Engineer: The target is a DUF2958 domain-containing protein from Moraxella osloensis, possibly just one domain of it. What is the site like?

Analyst: It spans strands, loops and a helical stretch, mixing hydrophobic side chains with acidic ones. All structures and outcomes here are computed, and none has been checked by experiment.

Engineer: The target sequence is: MKNSAYVPPRQLNALTEEQKAKIDEIFDTMPKTYEQDGLGDEAVAHLHYMVETPNGYTCHWFITEKDMEEPQYQAFGLVRLHNWPSELGYISLVELCEIDSMKLDLDFKPTTLSQIYATYLNAA

The starting nanobody is: EVQLVESGGGLVQAGGSLRLSCAASGSISNVNMLGWYRQAPGKQRVVVASIDFQGRILYSNSVKGRFTISRDNAKNTVYLQMNSLKPEDTAVYYCWLFFFDDGDYWGQGTQVTVSS

Backbone model:
Amino acid sequence: MKNSAYVPPRQLNALTEEQKAKIDEIFDTMPKTYEQDGLGDEAVAHLHYMVETPNGYTCHWFITEKDMEEPQYQAFGLVRLHNWPSELGYISLVELCEIDSMKLDLDFKPTTLSQIYATYLNAA
Amino acid sequence: EVQLVESGGGLVQAGGSLRLSCAASGSISNVNMLGWYRQAPGKQRVVVASIDFQGRILYSNSVKGRFTISRDNAKNTVYLQMNSLKPEDTAVYYCWLFFFDDGDYWGQGTQVTVSS
């Protein structure tokens, strides 16, 4: 697969060929930096990375645009760390995959930021 | 196991300044997020300021422009510079470290009291 560097290492060996092809298609077709400028909360996230700590805290990265260049040091999206309010910002997919407990959500479907706030981020 | 010890709290007049320190017993270089929380009497503990693993700094709206969070990895210490203090800032201030692979660690807290 072309994008193995952006799949958490613990998951990579367990992916089916269908899952690998799906991930590569998402990266091939998702917007690049600036391509969703002006959409505000209607911007669409195409990837979801997450961590659940041993004591039950969760962190989320919802990627709306990939970097214009390889490696993906400056992807863009919505970050929710622990119970701190979410914020938009640049996200290094390379650095995310260096985190041992990181997971790529294989069931994630393209979702607007407005819907993410309503569904993933509405818990106290 | 990491232990956190806060210092620098005390009684101060409104408009004054305090600098809080949080000494960690181990390295903070690999922490994924760190920060300060505070708890006023009868209220929930709430976030004041944080730094994440990418160096992004966040402040609560009530302290923006008055408080500054910083870290010194060589000394394993986190700081909170508090300027223009108000009676509403009166609380116990807690240092907090967060590791994605291990969870969080809290200090025992330091009291800040701002008199009018």
């Amino acid at each position: 697969m072309k994008n193995s560097a952006y799949v958490p290492p613990r998951q990579l060996n367990a992916l089916t060929e269908e899952q690998k092809a799906k991930i590569d298609e998402i990266f091939d077709t998702m917007p690049k930096t600036y391509e969703q400028d002006g959409l505000g909360d209607e911007a669409v996230a195409h990837l979801h990375y997450m961590v659940e700590t041993p004591n039950g805290y969760t962190c989320h990265w919802f990627i709306t645009e990939k970097d214009m260049e390889e490696p993906q040091y400056q992807a863009f999206g919505l970050v929710r760390l622990h119970n701190w309010p979410s914020e938009l910002g640049y996200i290094s997919l390379v650095e995310l995959c260096e985190i041992d407990s990181m997971k790529l959500d294989l069931d994630f479907k393209p979702t607007t930021l407005s819907q993410i706030y309503a569904t993933y981020l509405n818990a106290a | 196991e990491v232990q956190l010890v806060e210092s620098g709290g005390g009684l101060v007049q409104a408009g004054g300044s305090l600098r809080l320190s949080c000494a960690a017993s181990g390295s903070i270089s690999n922490v994924n997020m760190l920060g300060w929380y505070r708890q006023a009497p009868g209220k929930q503990r709430v976030v004041v300021a944080s730094i994440d693993f990418q160096g992004r700094i966040l402040y609560s709206n009530s302290v923006k422009g008055r408080f500054t969070i910083s870290r010194d990895n060589a000394k394993n210490t986190v700081y909170l510079q508090m300027n223009s203090l108000k009676p509403e800032d009166t609380a116990v201030y807690y240092c907090w470290l967060f590791f994605f692979d291990d969870g969080d660690y809290w200090g025992q807290g330091t009291q800040v009291t701002v008199s009018s």

Numbering runs sequentially along each chain, not by an antibody scheme. What does Asp101Trp in the binder's CDR3 do?

Analyst: Predicted affinity decreases, so the start remains the running best. Asp101 hydrogen-bonds to the side chain and backbone of target Ser101. Tryptophan gives no reliable pose, suggesting that this loop suits a small polar partner.

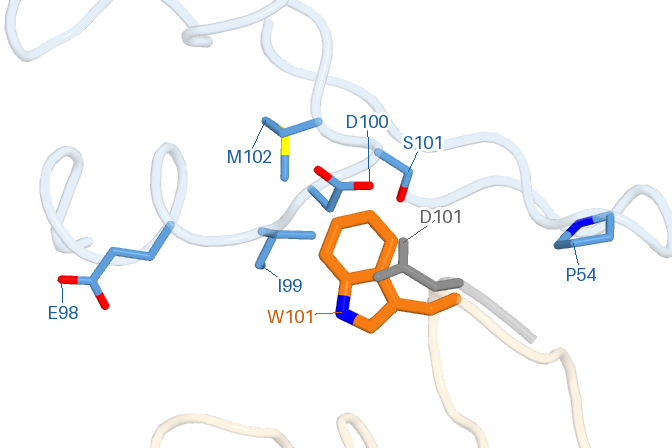
Asp101Trp (old side chain gray, new orange) is overlaid on the earlier pose by target Asp100 and Ser101 (blue). Each close-up shows one of several predicted models, with close polar atoms joined by dashes; a bond that most other predictions lack is treated as absent in the text.

Engineer: What about Asp52Glu with Leu58Asn in CDR2?

Analyst: Computed binding goes up, making this the running best. The local contacts don't explain it: Glu52 trades packing on target Leu81 for a like charge near Glu87, and Asn58 only grazes target Trp84, where leucine packs. Farther off, binder Asp101 gains a backbone hydrogen bond to target Asp100.

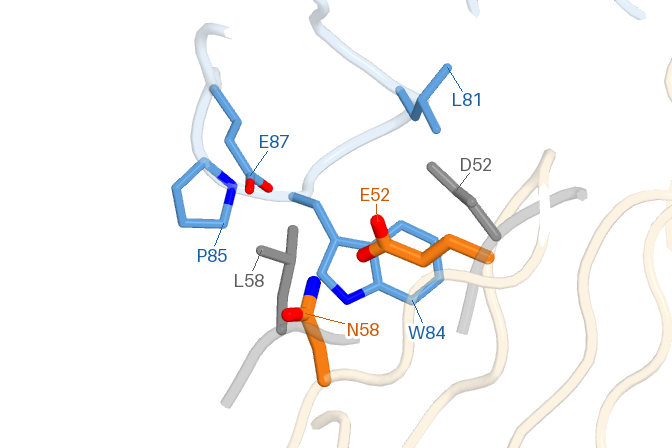
Asp52Glu and Leu58Asn appear with target Leu81, Trp84 and Glu87.

Engineer: And Phe98Leu in CDR3?

Analyst: It is predicted to bind much more tightly and is carried forward. Both side chains rest against target Thr53 and Tyr57, so I infer that the smaller, more flexible leucine fits there more comfortably.

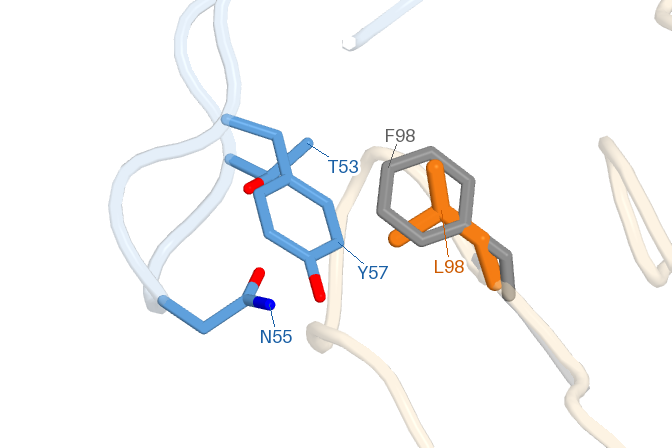
Phe98Leu appears with target Thr53 and Tyr57.

Engineer: How do Ser50Tyr and Phe53Arg in CDR2 fare?

Analyst: The predicted effect is negative, and both are dropped. Position 50 still meets target Trp84. But Phe53 covers target Trp61, Glu95, Leu96 and Ile99, whereas arginine merely brushes Glu98. Losing that largely hydrophobic packing is a plausible cost.

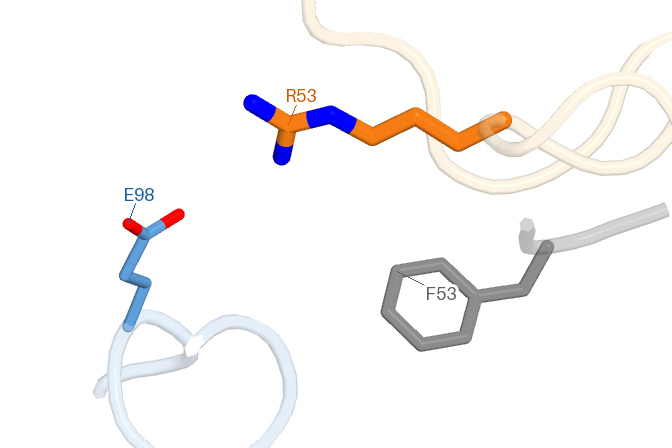
Phe53Arg appears by target Glu98, with the old binder overlaid on the new pose.

Engineer: What about Asn30Arg in CDR1 with Ser50Ala?

Analyst: Predicted affinity increases, and both join the running best. Position 30 has no lasting contact before or after. Alanine keeps serine's packing on target Trp84 and may suit the ring better without a hydroxyl, though neither mutation is isolated.

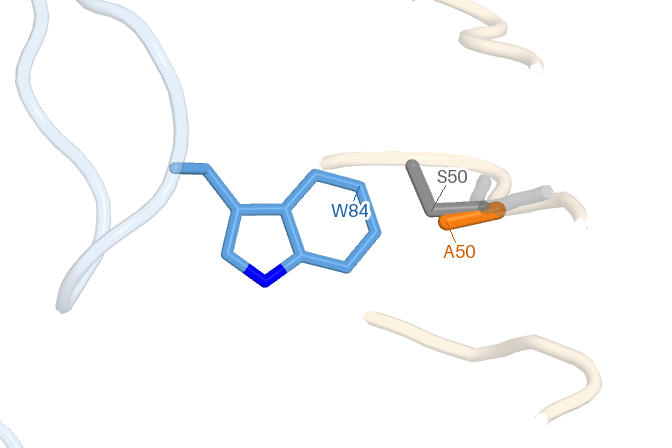
Ser50Ala appears with target Trp84.

Engineer: And Phe53Ala with Asp101Pro?

Analyst: Computed binding goes down sharply, with no dependable pose, so neither stays. Alanine removes the ring that covers target Trp61 and Ile99, and proline cannot reproduce aspartate's hydrogen bonds to the target loop. Either could be responsible.

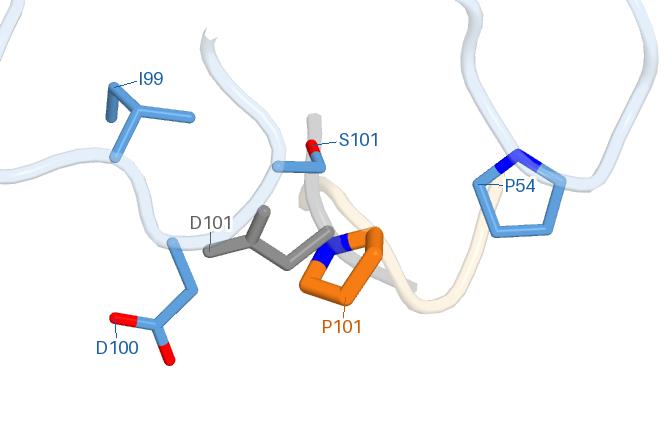
Asp101Pro is overlaid on the earlier pose near target Asp100 and Ser101.

Engineer: What comes of Asn32His in CDR1 with Asp102Tyr in CDR3?

Analyst: Predicted affinity is about level, so the running best stands. Histidine packs against target Ile99, which asparagine only skims, but binder Phe53 loses target Leu96, perhaps offsetting that. Position 102 hardly reaches target Pro54 either way.

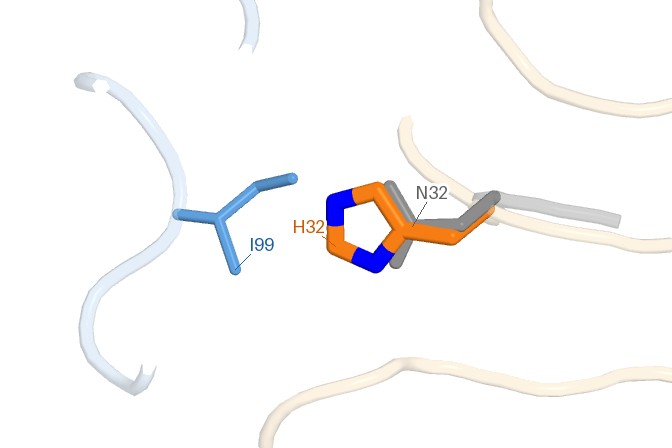
Asn32His appears with target Ile99.

Engineer: How about Asn58Arg with Asp101Tyr?

Analyst: This variant is expected to be a weaker binder and is set aside. Arg58 turns a hydrogen bond with target Glu87 into a salt bridge and also engages Trp84 and Pro85. Tyr101, however, forfeits the hydrogen bonds to target Asp100 and Ser101, which probably matters more.

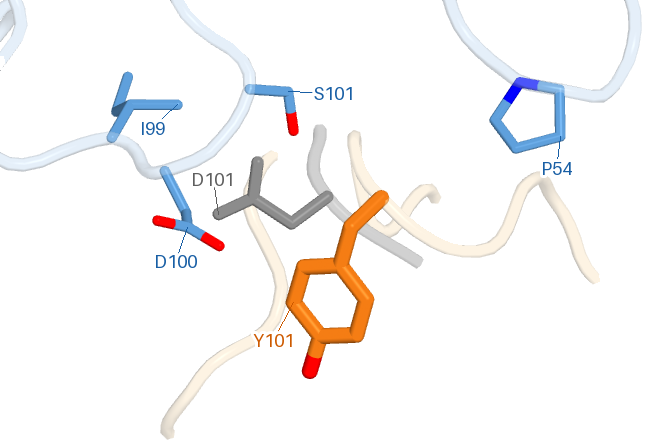
Asp101Tyr appears with target Pro54, Asp100 and Ser101.

Engineer: And Ala50Trp with Phe100Leu in CDR3?

Analyst: Predicted affinity decreases greatly, so both are discarded. Phe100 lies against target Val51, Cys59, Trp61 and Ile99, and leucine misses Val51. Trp50 still contacts target Trp84, but its bulk may disturb CDR2, where binder Arg56 loses its salt bridge to target Glu87.

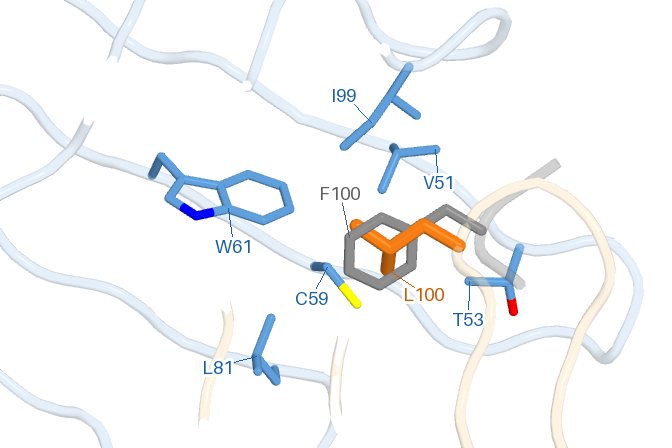
Phe100Leu appears with target Val51, Cys59, Trp61 and Ile99.

Engineer: What do Asn32Asp and Leu34Met in CDR1 do with Asp102Ser?

Analyst: The predicted effect is positive, giving a new running best. Positions 32 and 102 still just skim the target, and 34 has no steady contact, so the benefit looks indirect. Binder Arg30 gains a salt bridge to target Glu98, while binder Met33 and framework Tyr37 engage target Tyr57.

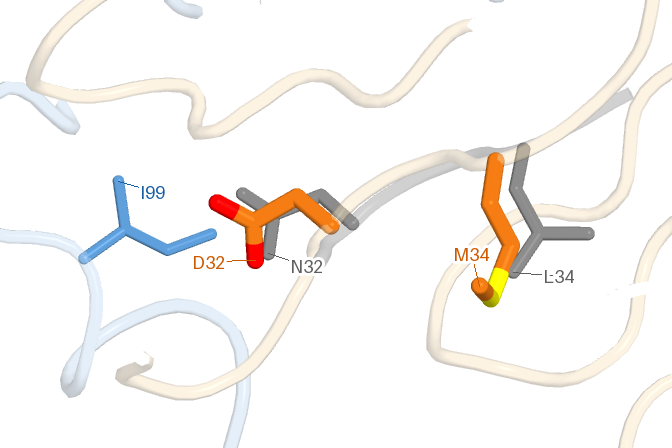
Asn32Asp and Leu34Met appear with target Ile99.

Engineer: What about Phe53Tyr, Phe100Trp and Gly103Ala?

Analyst: The variant is predicted to bind far more weakly, lacks a trustworthy pose and is dropped. Each side chain grows: 53 beside target Glu95 and Ile99, 100 in the hydrophobic patch, and 103 near target Pro54. Crowding is possible at any of them.

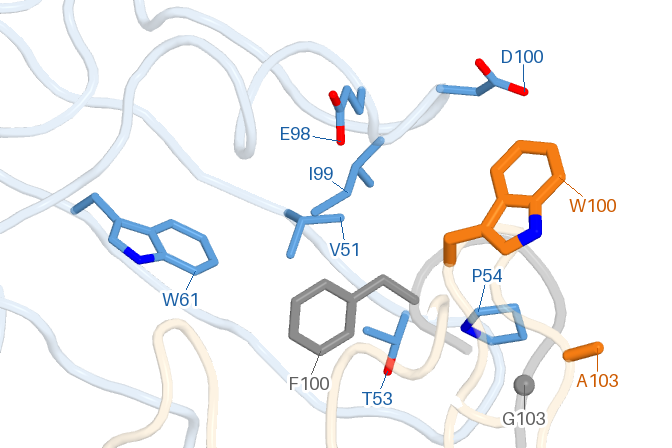
Phe100Trp and Gly103Ala are overlaid on the earlier pose near target Val51, Pro54 and Trp61.

Engineer: And Asp104Glu in CDR3?

Analyst: Computed binding holds about steady, and Asp104 stays. Both acids hydrogen-bond to and pack against target Asn55, so the extra length seems tolerated.

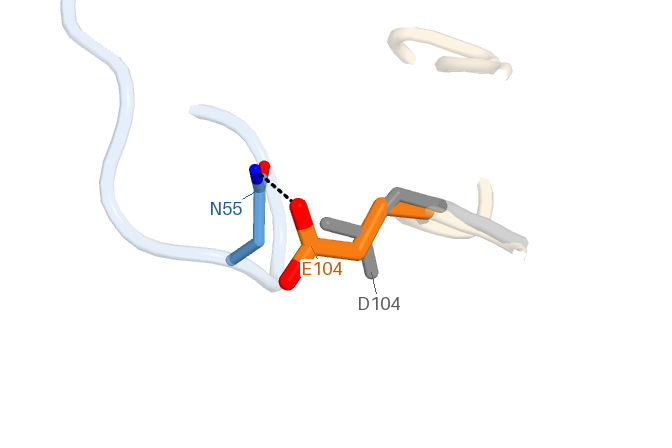
Asp104Glu appears with target Asn55.

Engineer: What does Gly103Ser do alone?

Analyst: The predicted effect is strongly negative, so glycine stays. It has only a glancing contact with target Pro54, yet serine yields no convincing pose. CDR3 may need a backbone shape that glycine adopts most easily.

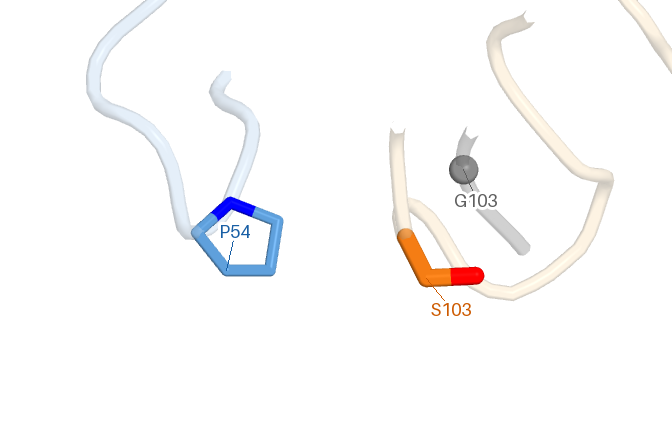
Gly103Ser appears with target Pro54.

Engineer: How do Ala50Ser and Asn58Ser fare?

Analyst: Computed binding goes down steeply, and neither is kept. Position 50 retains target Trp84, but the shorter Ser58 leaves it and only grazes target Glu87. Binder Glu52 also loses Trp84, so thinner coverage of that ring may contribute.

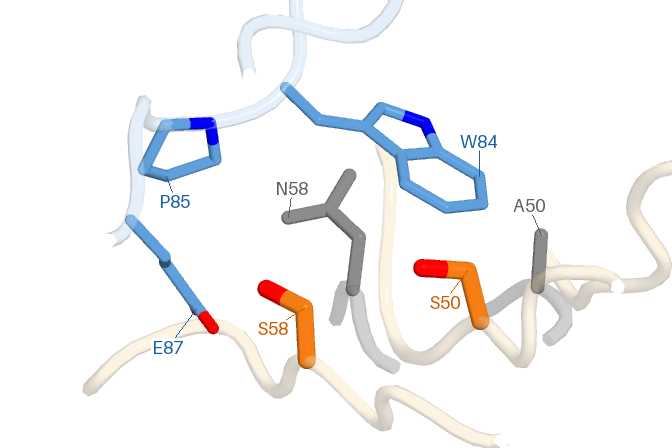
Ala50Ser and Asn58Ser appear with target Trp84 and Glu87.

Engineer: And Arg30Gln?

Analyst: It is expected to be a weaker binder, so arginine remains. Neutral glutamine cannot form the salt bridge to target Glu98 and makes no stable contact, suggesting that the charge helps. Binder Met33 and Tyr37 also lose target Tyr57.

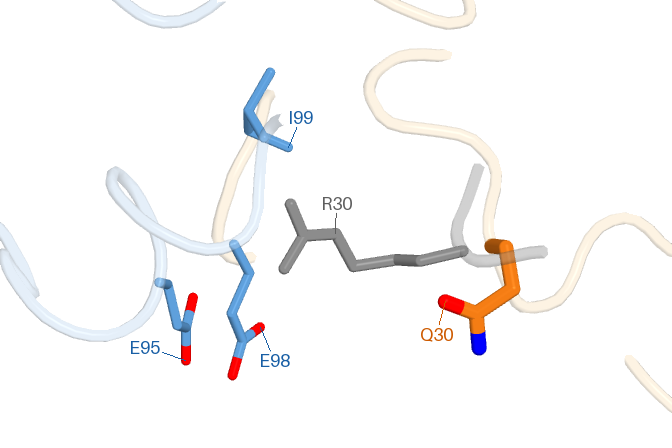
Arg30Gln appears with target Glu95 and Glu98.

Engineer: What about Asn58His with Ser102Tyr?

Analyst: Predicted affinity hardly moves, and the running best is unchanged. Histidine rests on target Trp84 as asparagine does, and tyrosine, like serine, scarcely meets target Pro54.

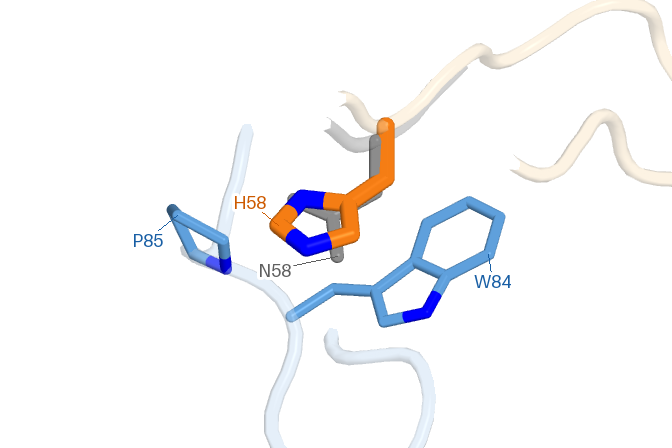
Asn58His appears with target Trp84 and Pro85.

Engineer: And Ala50Leu with Phe53Asn?

Analyst: The pair is predicted to bind more weakly and is left out. Leu50 keeps target Trp84, but small, polar Asn53 loses target Ile99 and only brushes Glu95. Binder Gln54's hydrogen bond to that glutamate and Arg56's salt bridge also disappear, suggesting a looser CDR2.

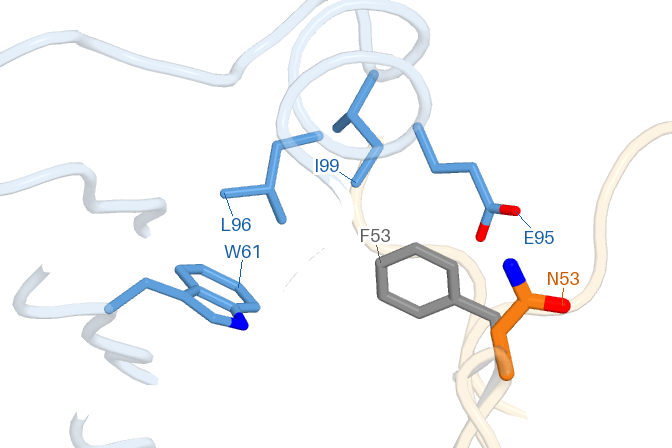
Phe53Asn appears with target Glu95 and Ile99.

Engineer: What comes of Ala50Trp with Asp104Ile?

Analyst: Predicted affinity decreases markedly, no credible pose emerges, and neither is adopted. Tryptophan may crowd target Trp84, and isoleucine's side chain cannot replace the hydrogen bond to target Asn55. Their effects cannot be separated.

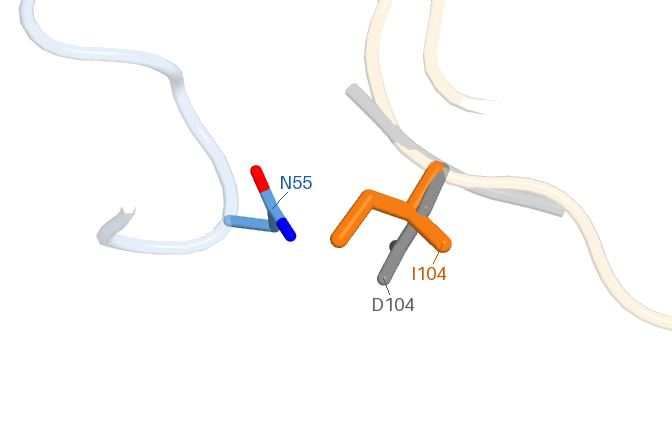
Asp104Ile is overlaid on the earlier pose near target Asn55.

Engineer: And Asn58Leu with Phe100Ile?

Analyst: Computed binding goes down, so the running best holds. Leu58 keeps target Trp84 and adds Pro85, but Ile100 loses target Cys59 and Trp61. The branched side chain probably covers that patch less well than a flat ring.

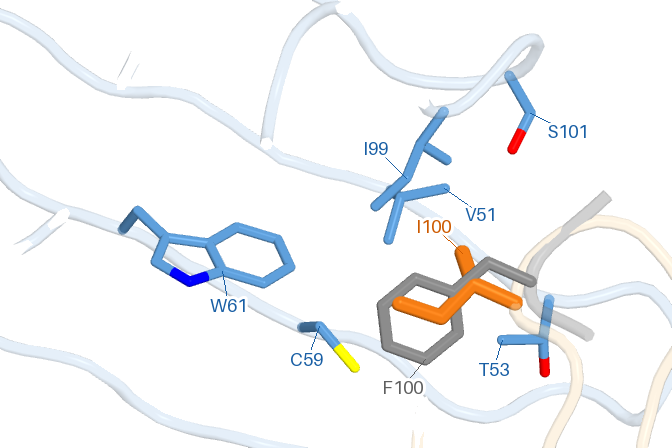
Phe100Ile appears with target Val51, Cys59, Trp61 and Ile99.

Engineer: Which design is best overall?

Analyst: The one carrying Asn30Arg, Asn32Asp, Leu34Met, Ser50Ala, Asp52Glu, Leu58Asn, Phe98Leu and Asp102Ser. It has a confidently modelled interface and is predicted to bind much more tightly than the start.

Its sequence is: EVQLVESGGGLVQAGGSLRLSCAASGSISRVDMMGWYRQAPGKQRVVVAAIEFQGRINYSNSVKGRFTISRDNAKNTVYLQMNSLKPEDTAVYYCWLLFFDSGDYWGQGTQVTVSS

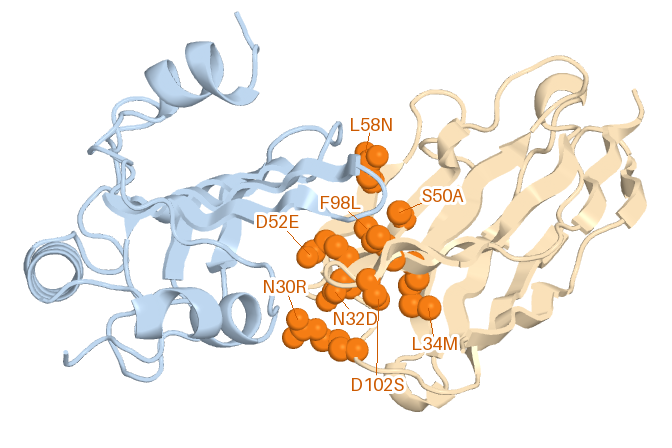
The final complex shows the target in pale blue, the binder in pale orange and the changed side chains as orange spheres.

Engineer: What does this target want from a binder?

Analyst: The predictions favor well-fitted hydrophobic packing: binder Leu98 on target Tyr57, Phe100 on the patch around target Val51, Cys59 and Trp61, and Phe53 against target Ile99. Beside target Trp84, they favor a small alanine at binder position 50 and asparagine or histidine at 58.

Around that core, they favor binder Arg30 and Arg56 paired with target Glu98 and Glu87, Asp101 hydrogen-bonding to the target's Ser101 loop, and either acid at 104 facing target Asn55. Binder position 102 appears permissive.

They argue against replacing binder Gly103 or putting bulk at 101. Enlarging position 50 or exchanging Phe53 or Phe100 also looks unfavorable, though that evidence comes only from combined mutations.